Minibinder variants against a microsporidian class 2 transcriptional repressor

The binder covered a largely helical, hydrophobic surface of its target, edged by loops and charged side chains. The target was a class 2 transcriptional repressor from Microsporidia, similar to yeast NCB1, and the sequence used may represent a single domain.

Target sequence: MPKQESQKKKLTRFPISRLKRIMQLNEDIGKIGASVPVVASKAIEMFLTEIVGLTLKEARKKSSSRMSSEFIIRATESDPKFAFLKNMEQFKNRE

Starting design, an 80-residue minibinder: SNPFARILENALEDIDTGRRTVSPATKRRYKRRIDEKYPDLSRDEKAAALLVLAVLAAAGGDVSDEDIDQVVSIIERLRQ

In silico complex, binder last:
């Protein structure tokens, strides 16, 4: 019965078990709630949605309806808040 | 699909396997801003924010104060 509420679907993007292990290796675990890795996983998903939205907003300023690496790069060059995106795009391109 | 998700999945794996680390000084900077600006966050909320920030730092390396604020905002929206 707990199984039907569990992560039966393949949540390979942000595995809760991996987040939990990282937290347990480096923090005081005994006082932190079991929901913390779940909340962190959801927060990462929402943060990614916001990054996509910001990138599309930049593309619309250039009269483009497509998200592309050039708009990600332009966004990272114009705003310190987007500096993070520059490194993400570079990692993708180097793989 | 979300193209940035794969980058963050790889960063999470890299932290887990030890291929990447987030420096203690960087973690202290995130904690300091959260403690100073968001004293009303619960212990669990702060822990979740720091975990998210560690993953973002490993993926991109340069997490700004605005990124910290955005992560906290997201966690506040997840509050029941």
């Amino acid at each position: 019965m707990p199984k039907q509420e569990s992560q039966k679907k393949k949540l390979t993007r942000f595995p809760i078990s991996r987040l939990k292990r990282i937290m347990q290796l480096n923090e005081d675990i005994g006082k932190i709630g079991a929901s913390v890795p779940v909340v962190a996983s959801k927060a990462i998903e929402m943060f990614l949605t916001e990054i996509v939205g910001l990138t599309l907003k930049e593309a619309r300023k250039k009269s483009s309806s497509r998200m592309s690496s050039e708009f990600i790069i332009r966004a990272t060059e114009s705003d310190p808040k987007f500096a993070f995106l520059k490194n993400m795009e570079q990692f993708k391109n180097r793989e | 699909s979300n193209p940035f998700a794969r980058i963050l999945e790889n960063a999470l794996e890299d932290i887990d396997t030890g291929r990447r680390t987030v420096s203690p000084a960087t973690k202290r900077r995130y904690k300091r801003r959260i403690d100073e600006k968001y004293p009303d966050l619960s212990r669990d909320e702060k822990a979740a924010a720091l975990l998210v920030l560690a993953v973002l730092a490993a993926a991109g390396g340069d997490v700004s104060d605005e990124d910290i604020d955005q992560v906290v905002s997201i966690i506040e929206r997840l509050r029941q």

All structures and effects on binding came from computational prediction, and none was measured.

Binder helix 1 lay against target Phe14, Ile22 and Leu48, helix 3 followed the target helix from Val36 to Phe47, and helix 4 covered target Ala43, Met46 and Phe47. Each variant carried mutations in the binder and was ranked against the reference, the best design up to that point, which was initially the starting design.

1. F4L left computed binding about the same. In helix 1, Phe4 had rested against target Leu48, Ile51, Val52, Ile72 and Leu85. Leucine gave up Val52 and Ile72 but reached Met88, suggesting that this hydrophobic patch did not require an aromatic ring. The mutation was not kept.

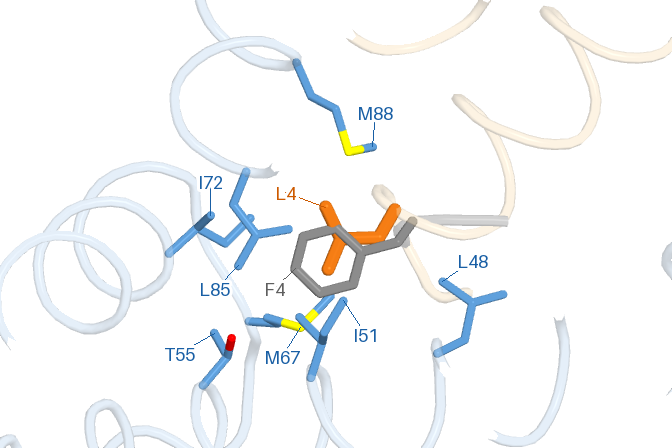
F4L near target Leu48, Ile51, Leu85 and Met88, with the old side chain gray, the new one orange and target residues blue. Throughout, dashed lines are the polar contacts of just the one model drawn; a bond that most other predictions lack is treated as absent in the text.

2. E9W made no appreciable difference to the prediction. Glu9, in helix 1, had touched target Phe14 and formed a salt bridge with Arg13, whereas tryptophan lay against Phe14 and Pro15. Binder Leu12 also lost contact with target Arg18 and Ile22. The new nonpolar packing may have offset these losses, and the reference was unchanged.

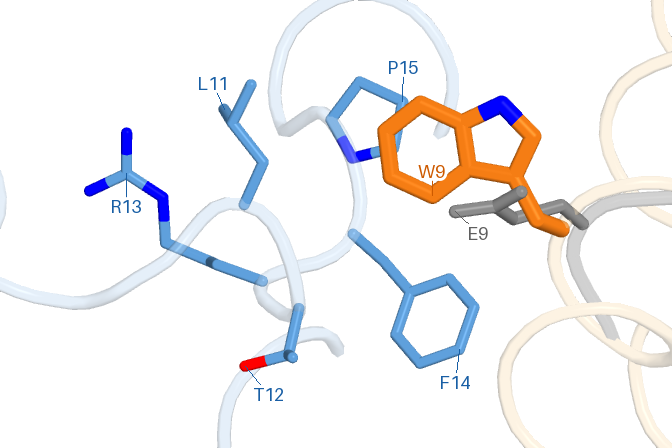
E9W beside target Arg13, Phe14 and Pro15.

3. With L12Y, the modelled interaction got weaker. Leu12 had projected from helix 1 into a cluster formed by target Phe14, Arg18, Leu19 and Ile22. The variant could not be placed reliably, so its contacts were unknown, but a larger, rigid ring with a hydroxyl group plausibly fitted this mostly nonpolar site poorly.

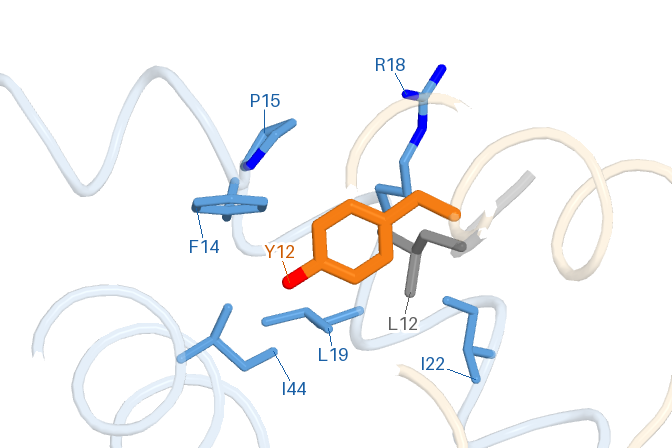
L12Y among target Phe14, Arg18, Leu19 and Ile22.

4. E9D with I74V came out behind in the prediction. Each mutation removed one carbon, the first from the partner of target Arg13 and the second from a helix 4 residue seated on target Ala43, Met46 and Phe47. Shorter side chains may have reached their partners less well, but the binding geometry was uncertain and the two effects could not be separated.

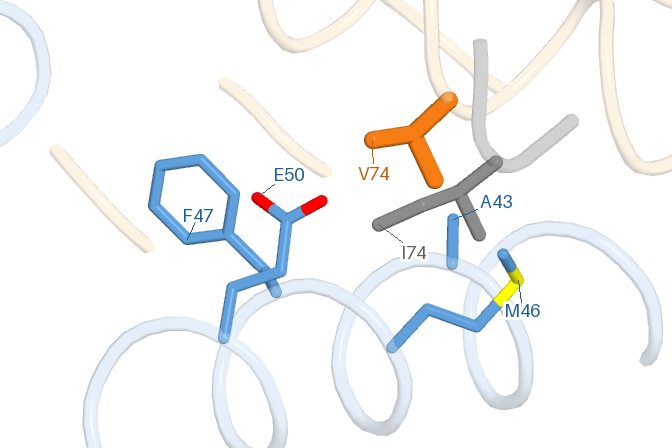
I74V with target Ala43, Met46 and Phe47.

5. Q70I and L78H together lowered computed binding. In helix 4, Gln70 had lain on target Phe47 and hydrogen-bonded to Glu50, while Leu78 had covered target Lys42, Ala43 and Met46. No dependable arrangement emerged for the variant. Isoleucine cannot form that side-chain hydrogen bond and histidine is more polar than leucine, so either could have contributed.

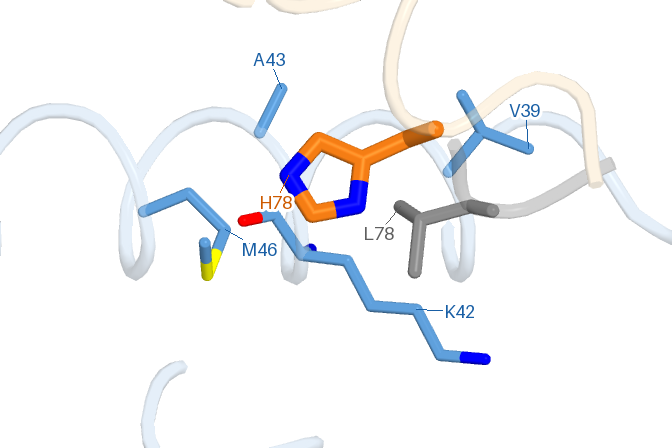
L78H near target Lys42, Ala43 and Met46.

6. The variant carrying P3D and A58W fell far behind in the prediction. Pro3, at the start of helix 1, had touched target Met67, and Ala58 in helix 3 had made no consistent target contact. A charge beside methionine or crowding by the bulky tryptophan might have been responsible, although the modelled complex was too uncertain to show either.

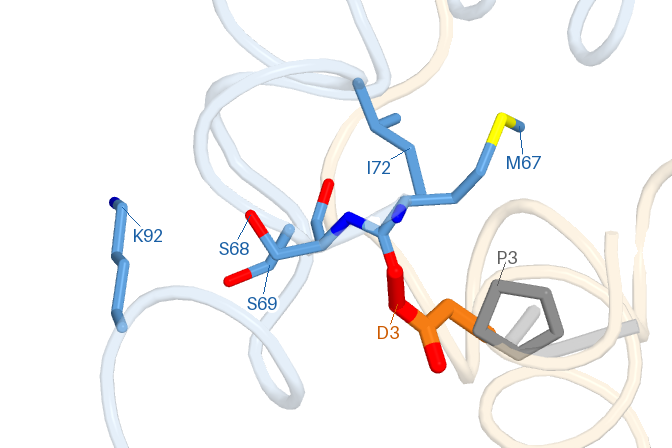
P3D beside target Met67 and Ile72.

7. D16M with R77F made the modelled interaction much weaker. Asp16 in helix 1 had formed salt bridges with target Arg18 and Arg21, and Arg77 in helix 4 had paired with target Glu50 while touching Met46. The variant had no well-defined placement. Neither nonpolar replacement could preserve those charge pairs, a likely cost that could not be assigned to one position.

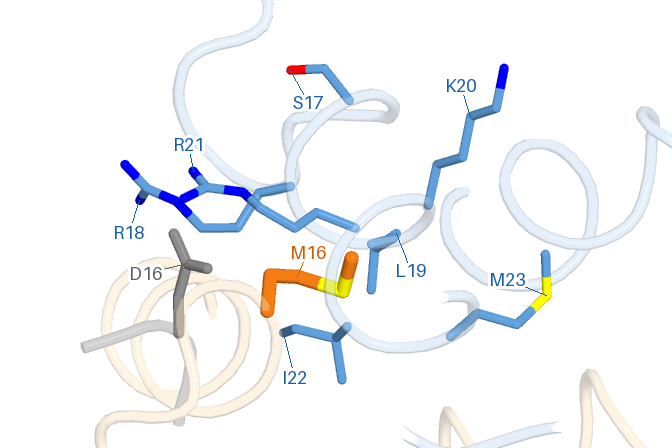
D16M near target Arg18, Arg21 and Ile22, with the variant laid onto the earlier design's pose.

8. E9M and L12A came out about level with the reference in the prediction and were not kept. Met9 exchanged target Arg13 for Pro15 while staying on Phe14. Ala12 retained target Phe14 and Arg18 but fell short of Leu19 and Ile22. Set beside L12Y, this suggested that position 12 tolerated a smaller side chain more readily than a larger one, at least alongside Met9.

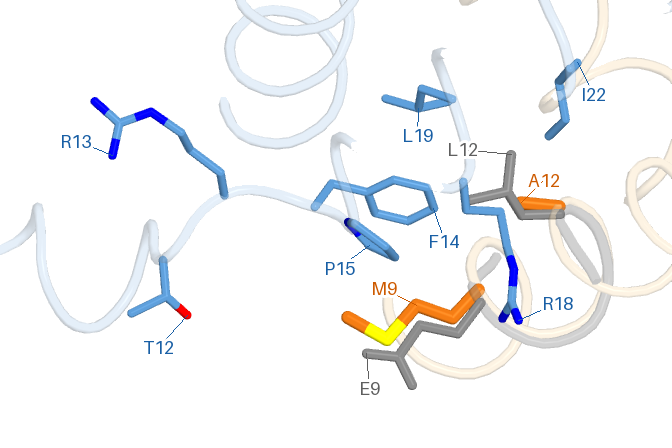
L12A and E9M with target Arg13, Phe14, Pro15, Arg18, Leu19 and Ile22.

9. Computed binding went down with F4M and I15F, both in helix 1. Phe4 had occupied the patch around target Ile51, and Ile15 had leaned on target Ile22. Both replacements remained hydrophobic, which pointed to shape or size, but without a trustworthy model of the complex the cause stayed unresolved.

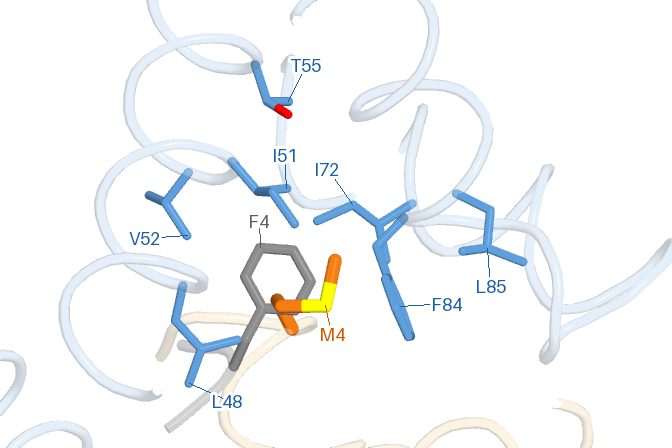
F4M among target Leu48, Ile51, Val52, Ile72 and Leu85.

10. L8E combined with L12H sent computed binding sharply down. The two leucines, a turn apart on helix 1, had shared target Phe14, with Leu8 also reaching target Leu48 and Leu12 reaching target Arg18, Leu19 and Ile22. The variant's position was uncertain. Burying a carboxylate and a polar ring against this largely nonpolar surface was probably unfavorable.

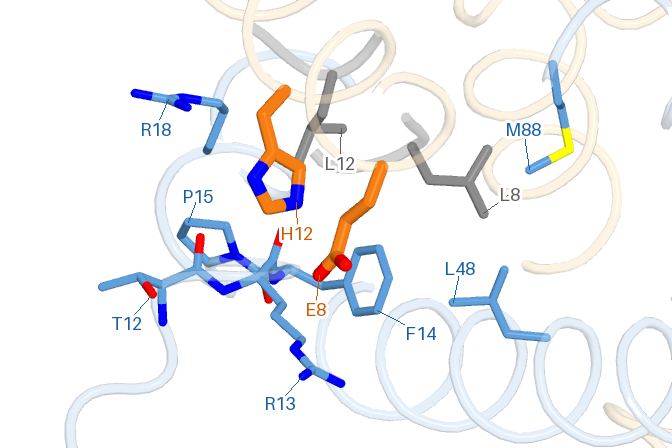
L12H and L8E near target Phe14, Arg18 and Leu48, with the variant superimposed on the earlier design's pose.

11. D67G came out ahead in the prediction and became the reference. Asp67, in helix 4, had only grazed target Phe47, Lys81 and Phe84, and glycine remained marginally in touch with the first two. Binder Val63 gained contact with target Phe84, while binder Phe4 lost target Val52. Removing a charge beside two aromatic rings may have let the adjoining binder loop settle closer.

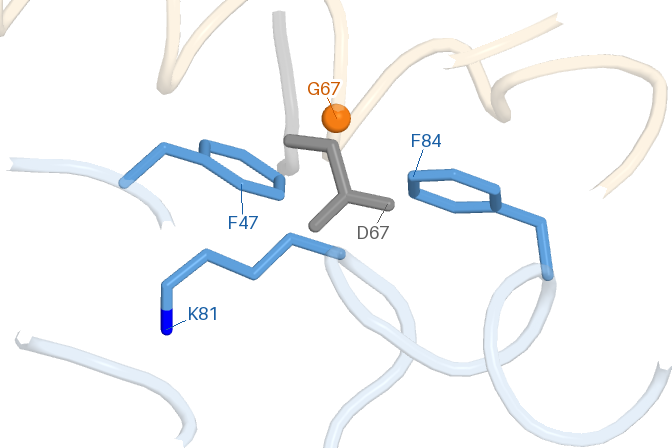
D67G beside target Phe47, Lys81 and Phe84.

12. F4L and I15L strengthened the modelled interaction, and both were carried forward. In the reference, Phe4 had met target Leu48, Ile51, Ile72, Leu85, Met88 and Phe91; leucine sat against Ile51, Val52, Met67 and Ile72. Leu15 stayed on target Ile22, which binder Asp16 now also touched, and binder Glu9 regained its salt bridge with target Arg13. F4L alone had been neutral, hinting at a role for I15L, but that comparison predated D67G.

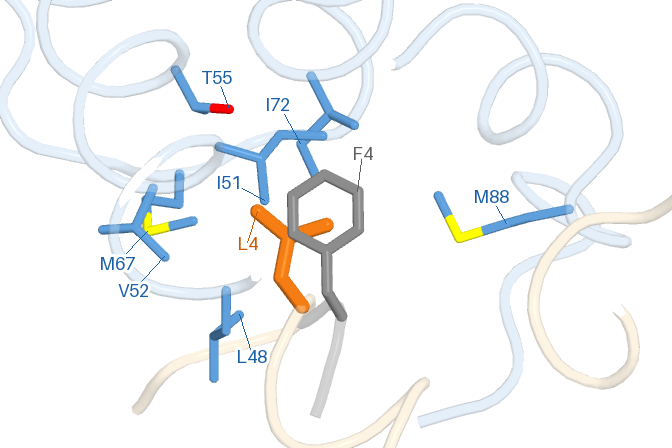
F4L with target Ile51, Val52, Met67 and Ile72.

13. After R77E, computed binding was essentially unchanged, and the reference stood. The charge reversal in helix 4 replaced a salt bridge to target Glu50 with packing against Met46, and binder Glu9 lost its bridge to target Arg13. Arg77 therefore appeared dispensable, which made Asp16 the likelier, though unproven, source of the loss in variant 7.

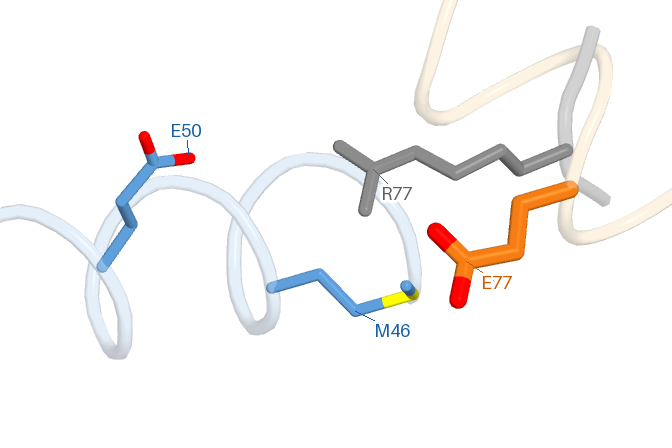
R77E next to target Met46 and Glu50.

14. N2V with P3W weakened the modelled interaction. Asn2, just before helix 1, had brushed target Val52 and Met67, whereas valine found no lasting partner. Position 3 moved from target Met67 to Ile72, and binder Leu4 lost target Val52 and Met67. The pair seemed to have disturbed the seating of this end of the helix.

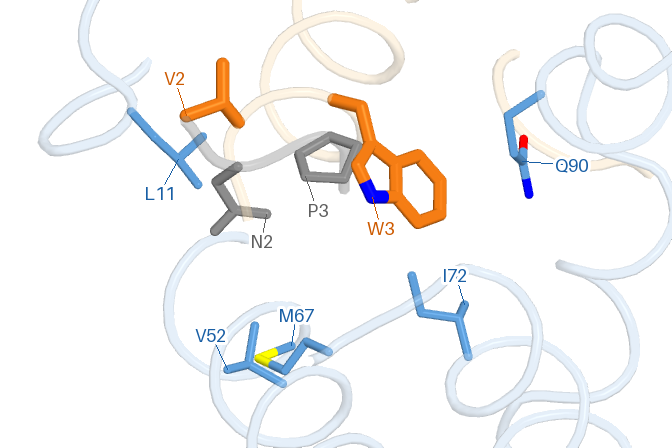
P3W and N2V near target Val52, Met67 and Ile72.

15. L8W and S64L finished behind the reference in the prediction. Trp8 kept target Leu48 but traded Phe14 for Phe47, and helix 1 lost packing from Glu9 to target Arg13 and from Leu12 to target Arg18 and Ile22. In the loop before helix 4, Leu64 gave up serine's hydrogen bond to the backbone of target Pro80 for only glancing contacts. The large indole may have displaced helix 1, though the loop mutation could also have mattered.

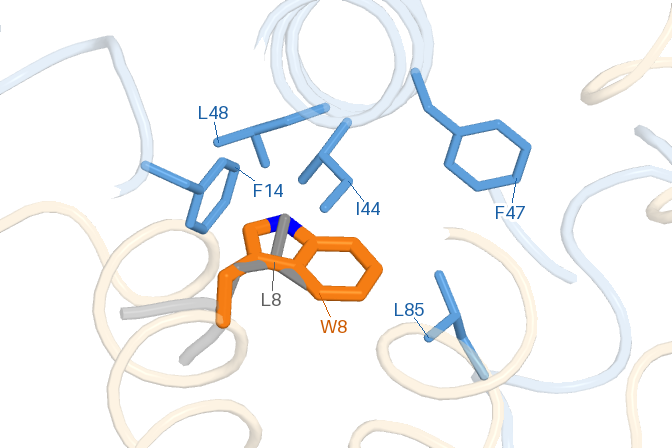
L8W among target Phe14, Phe47 and Leu48.

16. With N2S and K27L, computed binding fell. Ser2 remained peripheral, while Leu27 in helix 2 settled against target Asn26 and Asp28, where lysine had only skimmed Asn26. Gains elsewhere included a salt bridge from binder Arg28 to target Asp28, but binder Leu4 and Ala47 lost target Met67 and Ile32, respectively, and binder Glu9 lost its salt bridge. Leucine may have suited this polar edge poorly; the mixed contact changes gave no clear explanation.

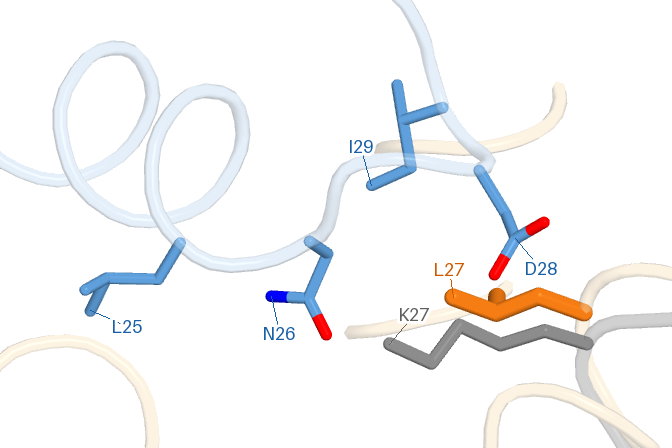
K27L beside target Asn26 and Asp28.

17. V52L together with I74V produced a large drop in computed binding. In helix 3, Leu52 kept target Ile44 but shifted from Ala40 to Ala43, and binder Val55 lost target Ile44. Val74 no longer reached target Phe47. New contacts, such as binder Ala59 with target Met88, did not compensate. The central interface appeared sensitive to one-carbon changes, and both variants containing I74V had fallen behind, although it was never tested alone.

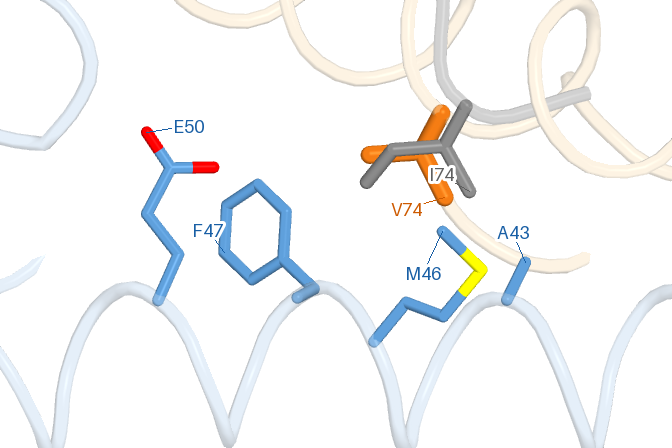
I74V near target Ala43, Met46, Phe47 and Glu50.

18. I7G and S64P raised computed binding, and both were retained. Gly7 in helix 1 largely gave up isoleucine's contact with target Met88, while the backbone of binder Pro3 gained a hydrogen bond to target Gln90. Pro64 exchanged the hydrogen bond to target Pro80 for packing against Phe84. Binder Leu4 lost target Met67, and binder Glu9 its salt bridge. Proline may have held the loop against Phe84 as leucine had not, but neither mutation was isolated.

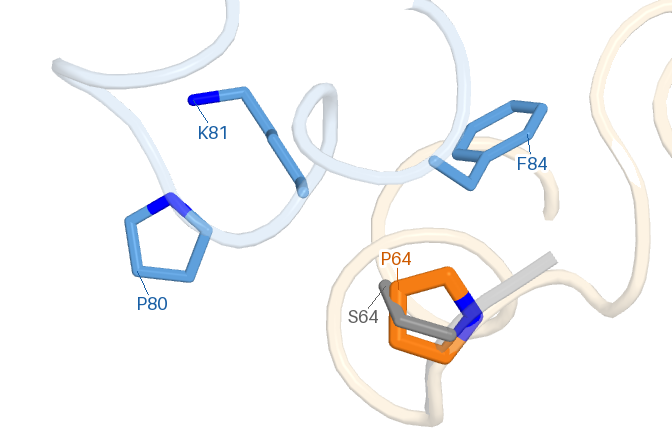
S64P with target Pro80, Lys81 and Phe84.

The best design overall was variant 18, which carried F4L, I7G, I15L, S64P and D67G. It came out far ahead of the starting design in the prediction, with a confidently modelled interface.

Final design: SNPLARGLENALEDLDTGRRTVSPATKRRYKRRIDEKYPDLSRDEKAAALLVLAVLAAAGGDVPDEGIDQVVSIIERLRQ

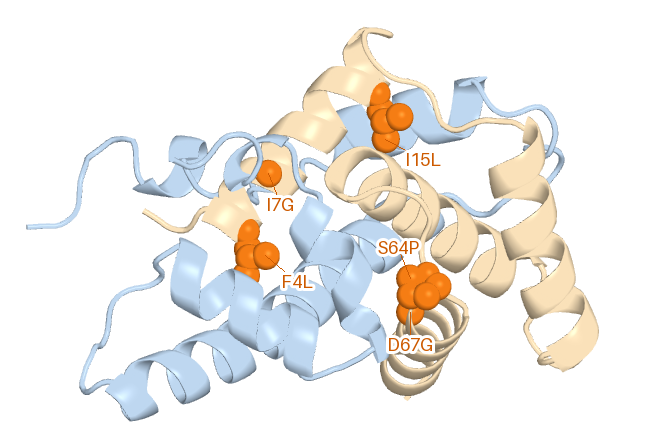
The final complex, with the target pale blue, the binder pale orange and the side chains that differ from the start as orange spheres.

The predictions favored a closely fitted aliphatic face on the binder. In helix 1, Leu8 and Leu12 covered target Phe14 and its neighbors, flanked by Leu4 on target Ile51 and Ile72 and by Leu15 on target Ile22. In helix 3, Leu51, Val52 and Val55 covered target Ala40 and Ile44, while Ile74 and Leu78 in helix 4 lay over target Ala43 and Met46. At the polar margins, the best design kept binder Asp16 against target Arg18 and Arg21, and binder Gln70 against target Glu50, whereas the salt bridges from binder positions 9 and 77 appeared optional.

Near target Phe84, the predictions preferred glycine to aspartate at binder position 67, and favored proline at 64 in combination with glycine at 7 in helix 1. They disfavored tyrosine at 12 and, on the less direct evidence of paired mutations, bulky or charged residues at 3 and 8, loss of the acid at 16, histidine at 12 or 78, and even small size changes at 52 and 74.